Biochemist: The site on this single-stranded DNA-binding protein from Chloroflexota is mostly strands, with hydrophobic side chains lying among polar and charged ones. How does a nanobody cover the greasy parts while satisfying the polar groups beside them?

The target is: MSLEMHVIGGYVGSDPETREVNGREEPQQVTSFSVAVNDSRRKDSPPTWYRVTAWNGLGNVVGQYVRKGDYVVVTADRLRVSTWEDRSGETRVTLELTASAVDFSANRRGETEAESEPKEEIPF

The starting nanobody is: EVQLVESGGGLVQAGGSLRLFCAASGFTVSNYFMAWLRQAPGKRREWVALILSNGEALYADSVKDRFTISRDNAKNTVSLQMNSLKPEDTAIYFCARVQGFIADLWGQGTQVTVSS

This is the structural model for those sequences.
């Protein structure tokens, strides 16, 4: 396959945050959140954490409907790695996805899904 | 006890090649993301290459197509093949284990010096 495509399924680690940023031609919105992915083939390994961003219309839907603890499936065509040193001197290594699609359950009618969130917290 | 030990650094002429090794003990490298980072004098530590637990490799733009990260599960090692080396590749190279969003285990580093 000459295309790069990433599909992950996991639990949202933090409520999405939406920001307006200046684009080249017009203002754009970007929504970001974290997703914890467990490896079903290696159940004793730690989860893999991804930082997911969604732009504009998709970002609005994510910001409106997705919450910490929800299960989501994210489709992205690009995976990037970013690194920085935090204030405590720890080197952060972040897997970043720009979502082309986010699939989430529409079963928030009783808000029971929010109580099944991951037990881990994301420092960012 | 868990630890990482880098080796294979040295002095090499520009355009040359070098292979770094990272030996892990106390844990299985294939269960984690493993990274190479580097730090040149007076500069911030920067990411070079990452190998995911599933074996997928990712590279910083500055080394893409010149460096190759690989993993030997039988020896529990990670290696970095560095080709077409440039003076700007001169740095201390560190092997690190990544858990969550943090490089939580580091080797001592190995010096790579590329002369012009």
């Amino acid at each position: 396959m000459s295309l790069e495509m990433h599909v992950i399924g996991g639990y949202v680690g933090s409520d999405p945050e939406t920001r307006e940023v200046n684009g080249r031609e017009e203002p754009q919105q970007v929504t970001s959140f974290s997703v914890a992915v467990n490896d079903s083939r290696r159940k004793d390994s730690p989860p893999t954490w991804y930082r997911v961003t969604a732009w504009n219309g998709l970002g609005n839907v994510v910001g409106q409907y997705v919450r910490k603890g929800d299960y989501v499936v994210v489709t992205a065509d690009r995976l990037r790695v970013s690194t920085w040193e935090d204030r405590s001197g720890e080197t952060r290594v972040t897997l970043e996805l720009t979502a082309s699609a986010v699939d989430f359950s529409a079963n928030r009618r009783g808000e029971t899904e929010a109580e099944s969130e991951p037990k881990e917290e994301i420092p960012f | 006890e868990v630890q990482l030990v880098e080796s294979g650094g040295g002095l090499v002429q520009a355009g040359g090649s070098l292979r770094l090794f990272c030996a892990a003990s106390g844990f299985t490298v294939s269960n984690y993301f493993m990274a190479w980072l580097r730090q040149a004098p007076g500069k911030r530590r920067e990411w070079v290459a990452l190998i995911l637990s599933n074996g997928e490799a990712l590279y910083a733009d500055s080394v893409k197509d010149r460096f190759t990260i690989s993993r030997d599960n039988a020896k529990n090692t990670v290696s970095l093949q560095m080709n077409s080396l440039k003076p700007e590749d001169t740095a201390i190279y560190f092997c690190a284990r990544v858990q969550g969003f943090i490089a939580d285990l580091w080797g001592q580093g190995t010096q790579v010096t590329v002369s012009s």

Structural biologist: We can follow that through successive changes, each judged by a score for the predicted interface. Structures and outcomes alike are computed, not measured. Each step modifies the parent sequence, meaning the best design so far. Numbering runs sequentially along each chain, without an antibody scheme.

Biochemist: What comes of N31W in CDR1 together with V98I in CDR3?

Structural biologist: The pair is superior by the score and is kept. Asn31 only grazes the target loop at Arg42, Ser45 and Pro46, whereas the broad Trp31 ring rests against Arg42, Asp44 and Ser45. Ile98, like valine, meets target Val93. Fuller loop coverage may help, but neither change is tested alone.

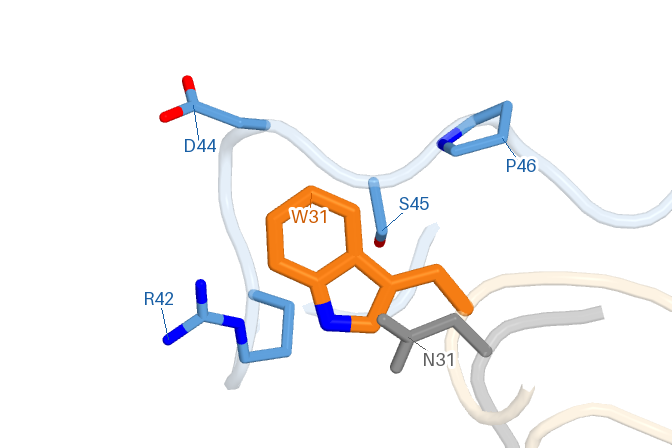
N31W beside target Arg42, Asp44, Ser45 and Pro46, with the old side chain gray, the new one orange and target residues blue. In every panel, a dashed line is a polar contact in that particular model; only those that persist from model to model count as bonds in the text.

Biochemist: And G100H, in CDR3?

Structural biologist: That is superior too, and joins the parent sequence. Glycine hardly reaches target Trp49, while histidine lies against it, probably supplying useful ring surface. Binder Phe33 also picks up a contact with target Tyr50.

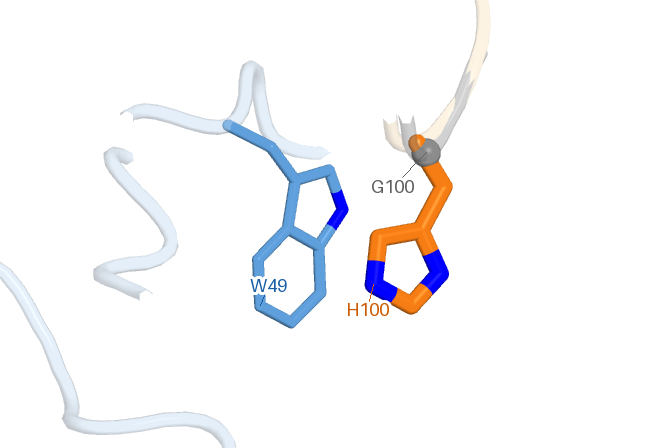
G100H beside target Trp49.

Biochemist: What about S30D, in CDR1?

Structural biologist: It is far inferior by the score, so serine stays. A backbone hydrogen bond to target Arg42 gives way to a salt bridge with that residue, and binder Phe33 loses target Tyr50. The charge pair may come at the cost of how CDR1 sits in this sequence.

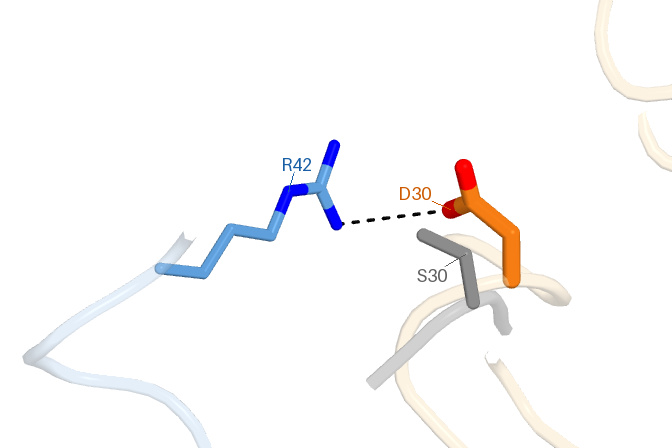
S30D beside target Arg42.

Biochemist: How does I102L fare in CDR3?

Structural biologist: Leucine is inferior here and is not adopted. Both isomers lie against target Glu90 and Arg92, and binder Ala103 even gains packing against target Thr91. The contacts don't explain the decline.

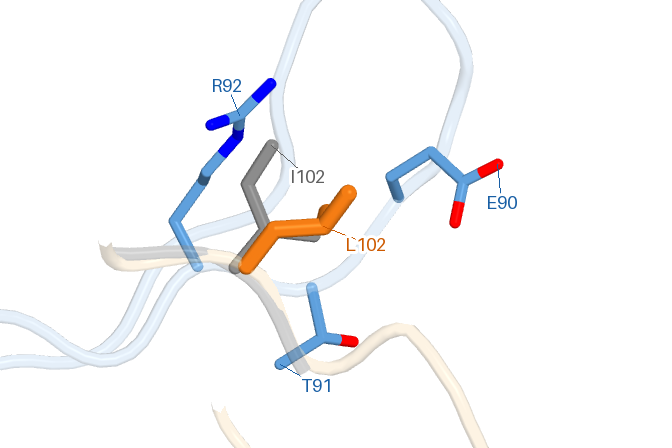
I102L with target Glu90, Thr91 and Arg92.

Biochemist: What does S53A do in CDR2?

Structural biologist: It gives an inferior design, so Ser53 remains. Serine brushes target Thr48, while alanine has no consistent partner. That suggests the hydroxyl is useful even at a light contact.

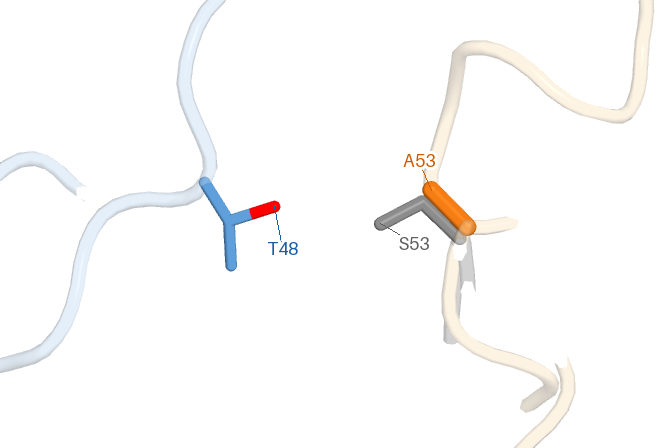
S53A near target Thr48.

Biochemist: Suppose CDR3 takes I98V, H100P and I102R at once?

Structural biologist: The result is far inferior, and all three are dropped. In the parent sequence these positions meet target Val93, Trp49, and Glu90 with Arg92, respectively. The variant cannot be placed reliably on the target. Proline might distort the loop, but the blame cannot be assigned to one change.

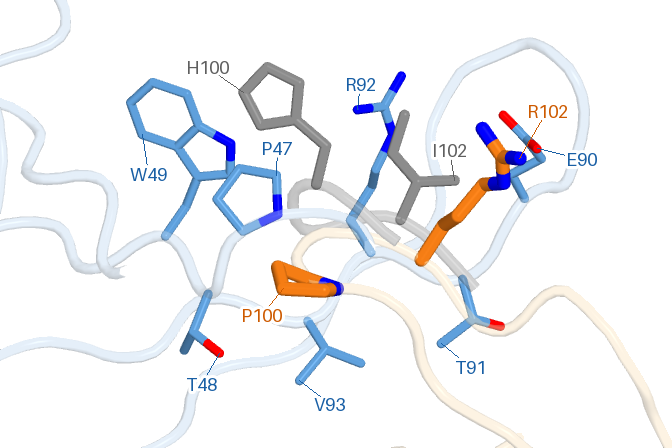
I102R and H100P with target Trp49, Glu90, Arg92 and their neighbors.

Biochemist: What happens with F33Y, in CDR1?

Structural biologist: By the score it is inferior, and is set aside. Phe33 contacts target Thr48, Tyr50 and Leu95; tyrosine keeps only Thr48 and Leu95. Perhaps the added hydroxyl makes an already large side chain harder to accommodate.

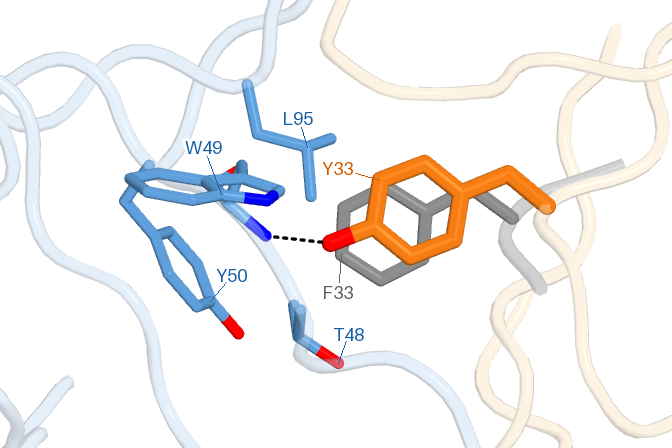
F33Y with target Thr48, Trp49, Tyr50 and Leu95.

Biochemist: And A103E, in CDR3?

Structural biologist: Glutamate is far inferior, so alanine stays. Ala103 forms a backbone-to-backbone hydrogen bond with target Thr91, while the variant yields no trustworthy arrangement to inspect. A long, charged side chain may fit badly where two backbones come so close.

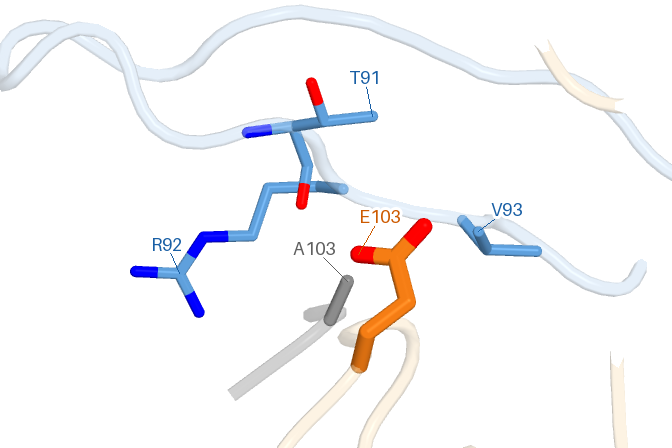
A103E with target Thr91, Arg92 and Val93.

Biochemist: How about L58V, in CDR2?

Structural biologist: That step is inferior by a wide margin and is discarded. Both residues touch target Leu79 and Val81, so the partners alone give no explanation. The shorter, beta-branched valine may fit that hydrophobic patch less snugly.

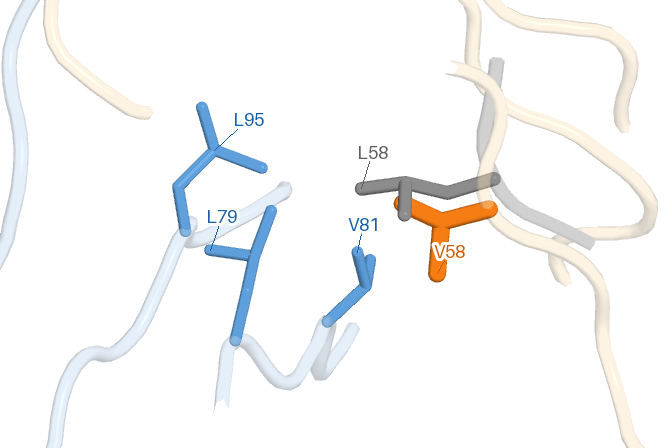
L58V with target Leu79, Val81 and Leu95.

Biochemist: What does F33V do in CDR1?

Structural biologist: It proves superior and enters the parent sequence. The phenyl ring's packing against target Thr48, Tyr50 and Leu95 shrinks to a glancing touch on Thr48. Since tyrosine goes the other way, less bulk here may let the surrounding interface settle. More contact is not always favored.

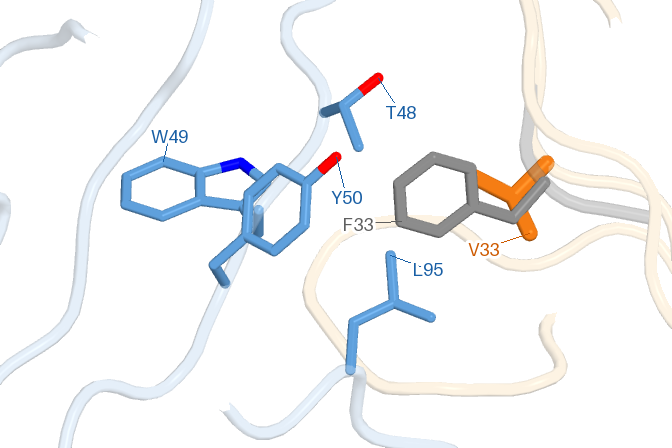
F33V with target Thr48, Trp49, Tyr50 and Leu95.

Biochemist: With Val33 in the binder, how does S30D fare?

Structural biologist: It is about level with the parent sequence, which keeps serine. This time Asp30 retains the backbone hydrogen bond to target Arg42 while adding the salt bridge. The earlier penalty apparently depends on the residue at binder position 33, though the charge pair still brings no clear gain.

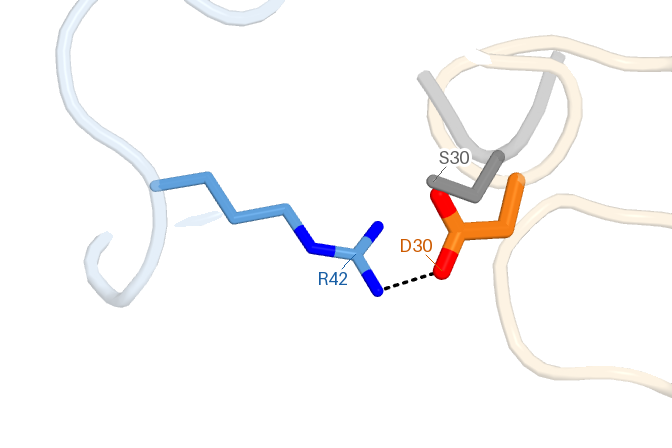
S30D beside target Arg42.

Biochemist: And I102L on this parent sequence?

Structural biologist: The score is essentially unchanged, so isoleucine stays. Either side chain rests on target Glu90 and Arg92. The binder's framework Trp47 gains a hydrogen bond to the backbone of target Val81, without evident benefit.

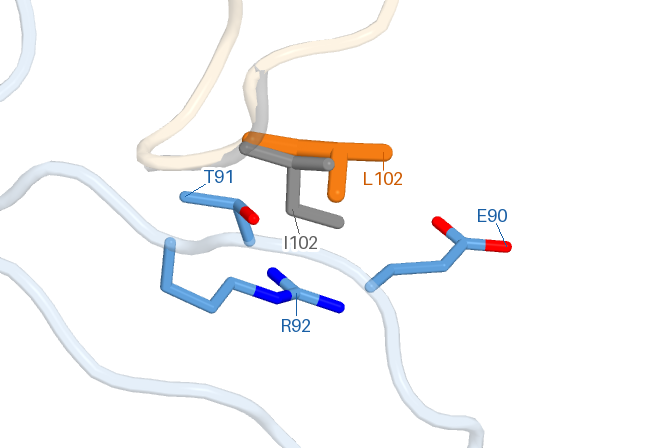
I102L with target Glu90, Thr91 and Arg92.

Biochemist: What about L52I and S53D in CDR2, with A103L in CDR3?

Structural biologist: Together they are inferior, and none is kept. Ile52 still meets target Leu95, Asp53 turns a light touch on target Thr48 into a hydrogen bond, and binder Arg44 gains a salt bridge with target Glu85. Leu103 presses on target Thr91 and Val93, but its backbone bond to Thr91 disappears, as does binder Trp106's contact there. Those losses may outweigh the gains, though the changes aren't separated.

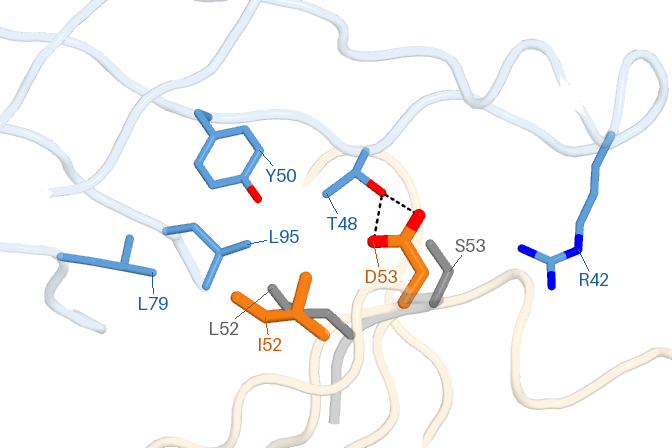
L52I and S53D with target Arg42, Thr48, Tyr50, Leu79 and Leu95.

Biochemist: What follows from W31R, in CDR1?

Structural biologist: Roughly a tie, so tryptophan remains. Trp31 covers target Asp44, Ser45 and Pro46. Arginine lies along target Arg42 and Ser45 and forms a salt bridge with Asp44, but brings its positive charge near Arg42. Attraction and repulsion may offset each other.

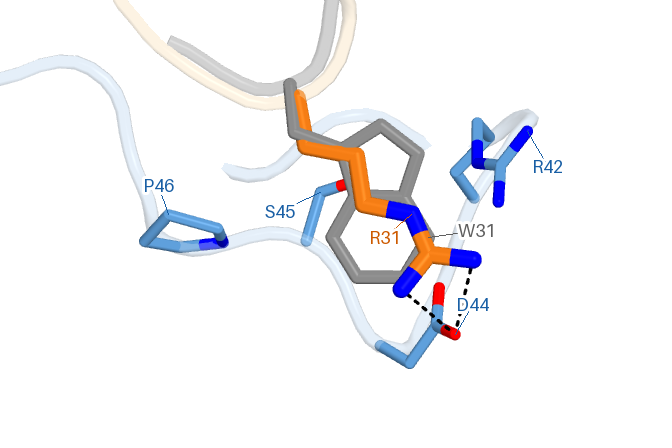
W31R with target Arg42, Asp44, Ser45 and Pro46.

Biochemist: How do L50V and L52V in CDR2 fare alongside I102L?

Structural biologist: The combination is superior by the score, and all three carry forward. Val50 keeps target Val81 but gives up Leu95, which Val52 still touches. Leu102 retains target Glu90 and Arg92, and binder Ala103 adds packing against target Thr91. Because I102L alone is about neutral on the same parent sequence, the smaller CDR2 residues probably contribute, perhaps in concert with it.

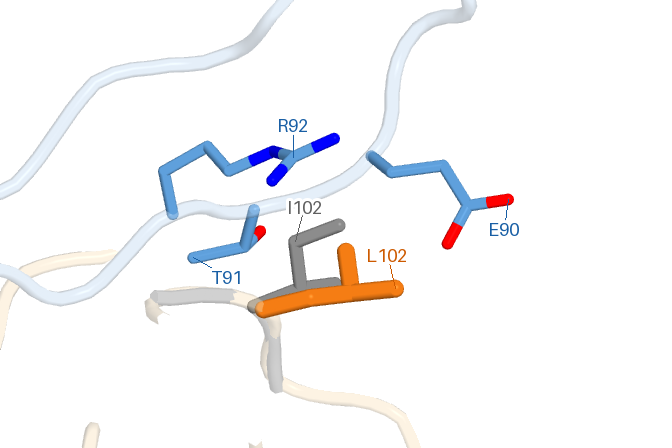
I102L with target Glu90, Thr91 and Arg92.

Biochemist: And V50L with S53Y, both in CDR2?

Structural biologist: That pair is inferior, and the parent sequence stands. Leu50 reaches target Leu95 again as well as Val81. Ser53 hydrogen-bonds to target Thr48 in the parent sequence, and tyrosine trades that bond for packing against target Asp39 and Thr48. Either the lost bond or the added bulk could be responsible.

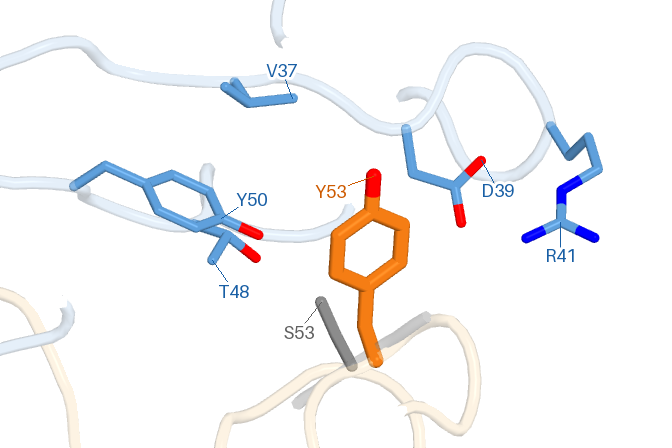
S53Y with target Asp39, Thr48 and nearby residues.

Biochemist: What about S53G in CDR2 with I98S in CDR3?

Structural biologist: The design comes out inferior, so neither is retained. Gly53 loses the hydrogen bond to target Thr48 and finds no regular partner. Ser98 still touches target Val93 and adds a hydrogen bond to its backbone, but offers less hydrophobic surface. The result echoes S53A, although either change could matter.

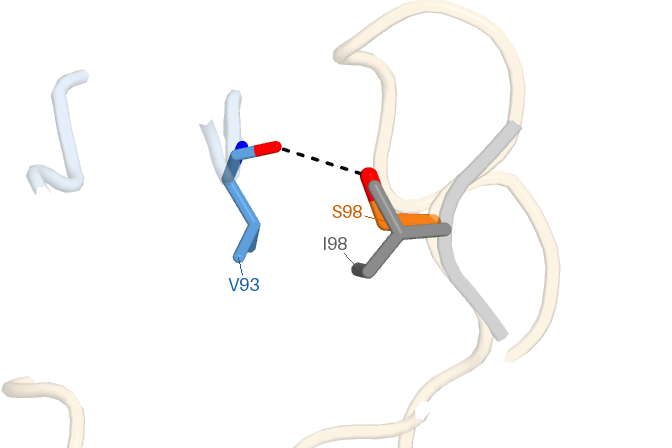
I98S beside target Val93.

Biochemist: What happens with S30V in CDR1 and L58F in CDR2?

Structural biologist: They are inferior by the score and are left out. Val30, like serine in this parent sequence, only skims target Arg42, and Phe58 keeps leucine's partners, target Leu79 and Val81. Binder Trp31 loses target Pro46, hinting at a shifted CDR1, but neither change can be singled out.

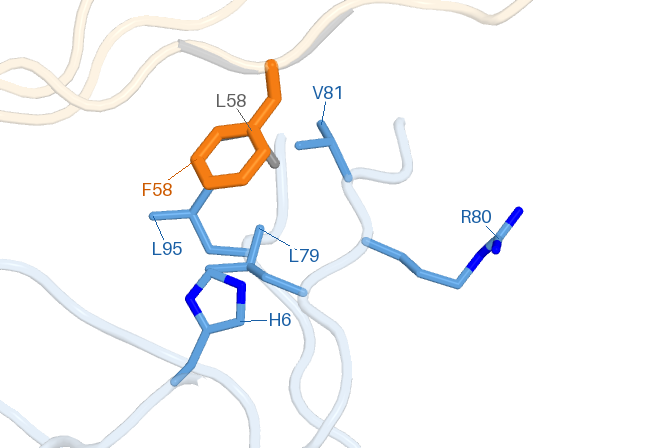
L58F with target Leu79, Val81, Leu95 and nearby residues.

Biochemist: Which design is best overall?

Structural biologist: The one carrying N31W, F33V, L50V, L52V, V98I, G100H and I102L. It is far superior to the start by the score, and its interface is predicted with confidence.

Its sequence is: EVQLVESGGGLVQAGGSLRLFCAASGFTVSWYVMAWLRQAPGKRREWVAVIVSNGEALYADSVKDRFTISRDNAKNTVSLQMNSLKPEDTAIYFCARIQHFLADLWGQGTQVTVSS

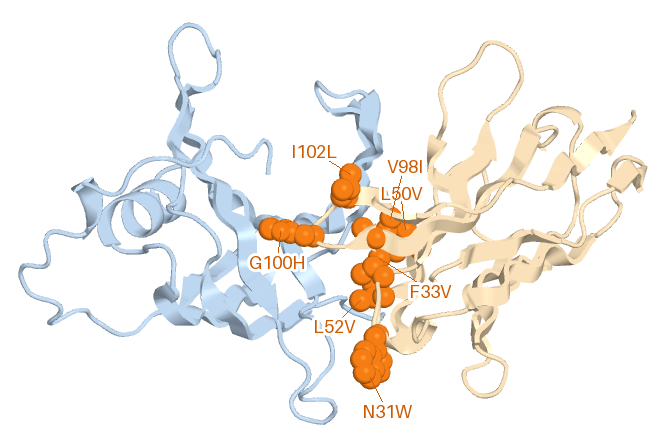
The whole final complex, with the target pale blue, the binder pale orange and side chains that differ from the start as orange spheres.

Biochemist: So what does this target want from a binder?

Structural biologist: The predictions favor a CDR3 that pairs with a target strand, through backbone hydrogen bonds from binder Phe101 to target Val93 and from binder Ala103 to target Thr91. Phe101, never varied, also spreads over target Ser34, Trp49, Tyr50, Arg51 and Thr94. Around it, the favored binder has a ring at 100 against target Trp49, aliphatic residues at 98 and 102, and a small alanine at 103.

The target's hydrophobic patch of Leu79, Val81 and Leu95 is covered by binder Trp47, compact valines at 50 and 52, and leucine at 58. Nearby in the binder, valine is preferred to an aromatic ring at 33, and Ser53 offers a small hydroxyl to target Thr48. A large side chain at 31, tryptophan or about equally arginine, covers the target's charged loop.

The predictions argue against glutamate at binder position 103, valine at 58, tyrosine at 33, giving up Ser53, and the CDR3 combination containing Pro100 and Arg102. Added salt bridges bring no clear advantage in these steps, so the pattern favors fitting side-chain size to each spot while preserving the backbone pairing.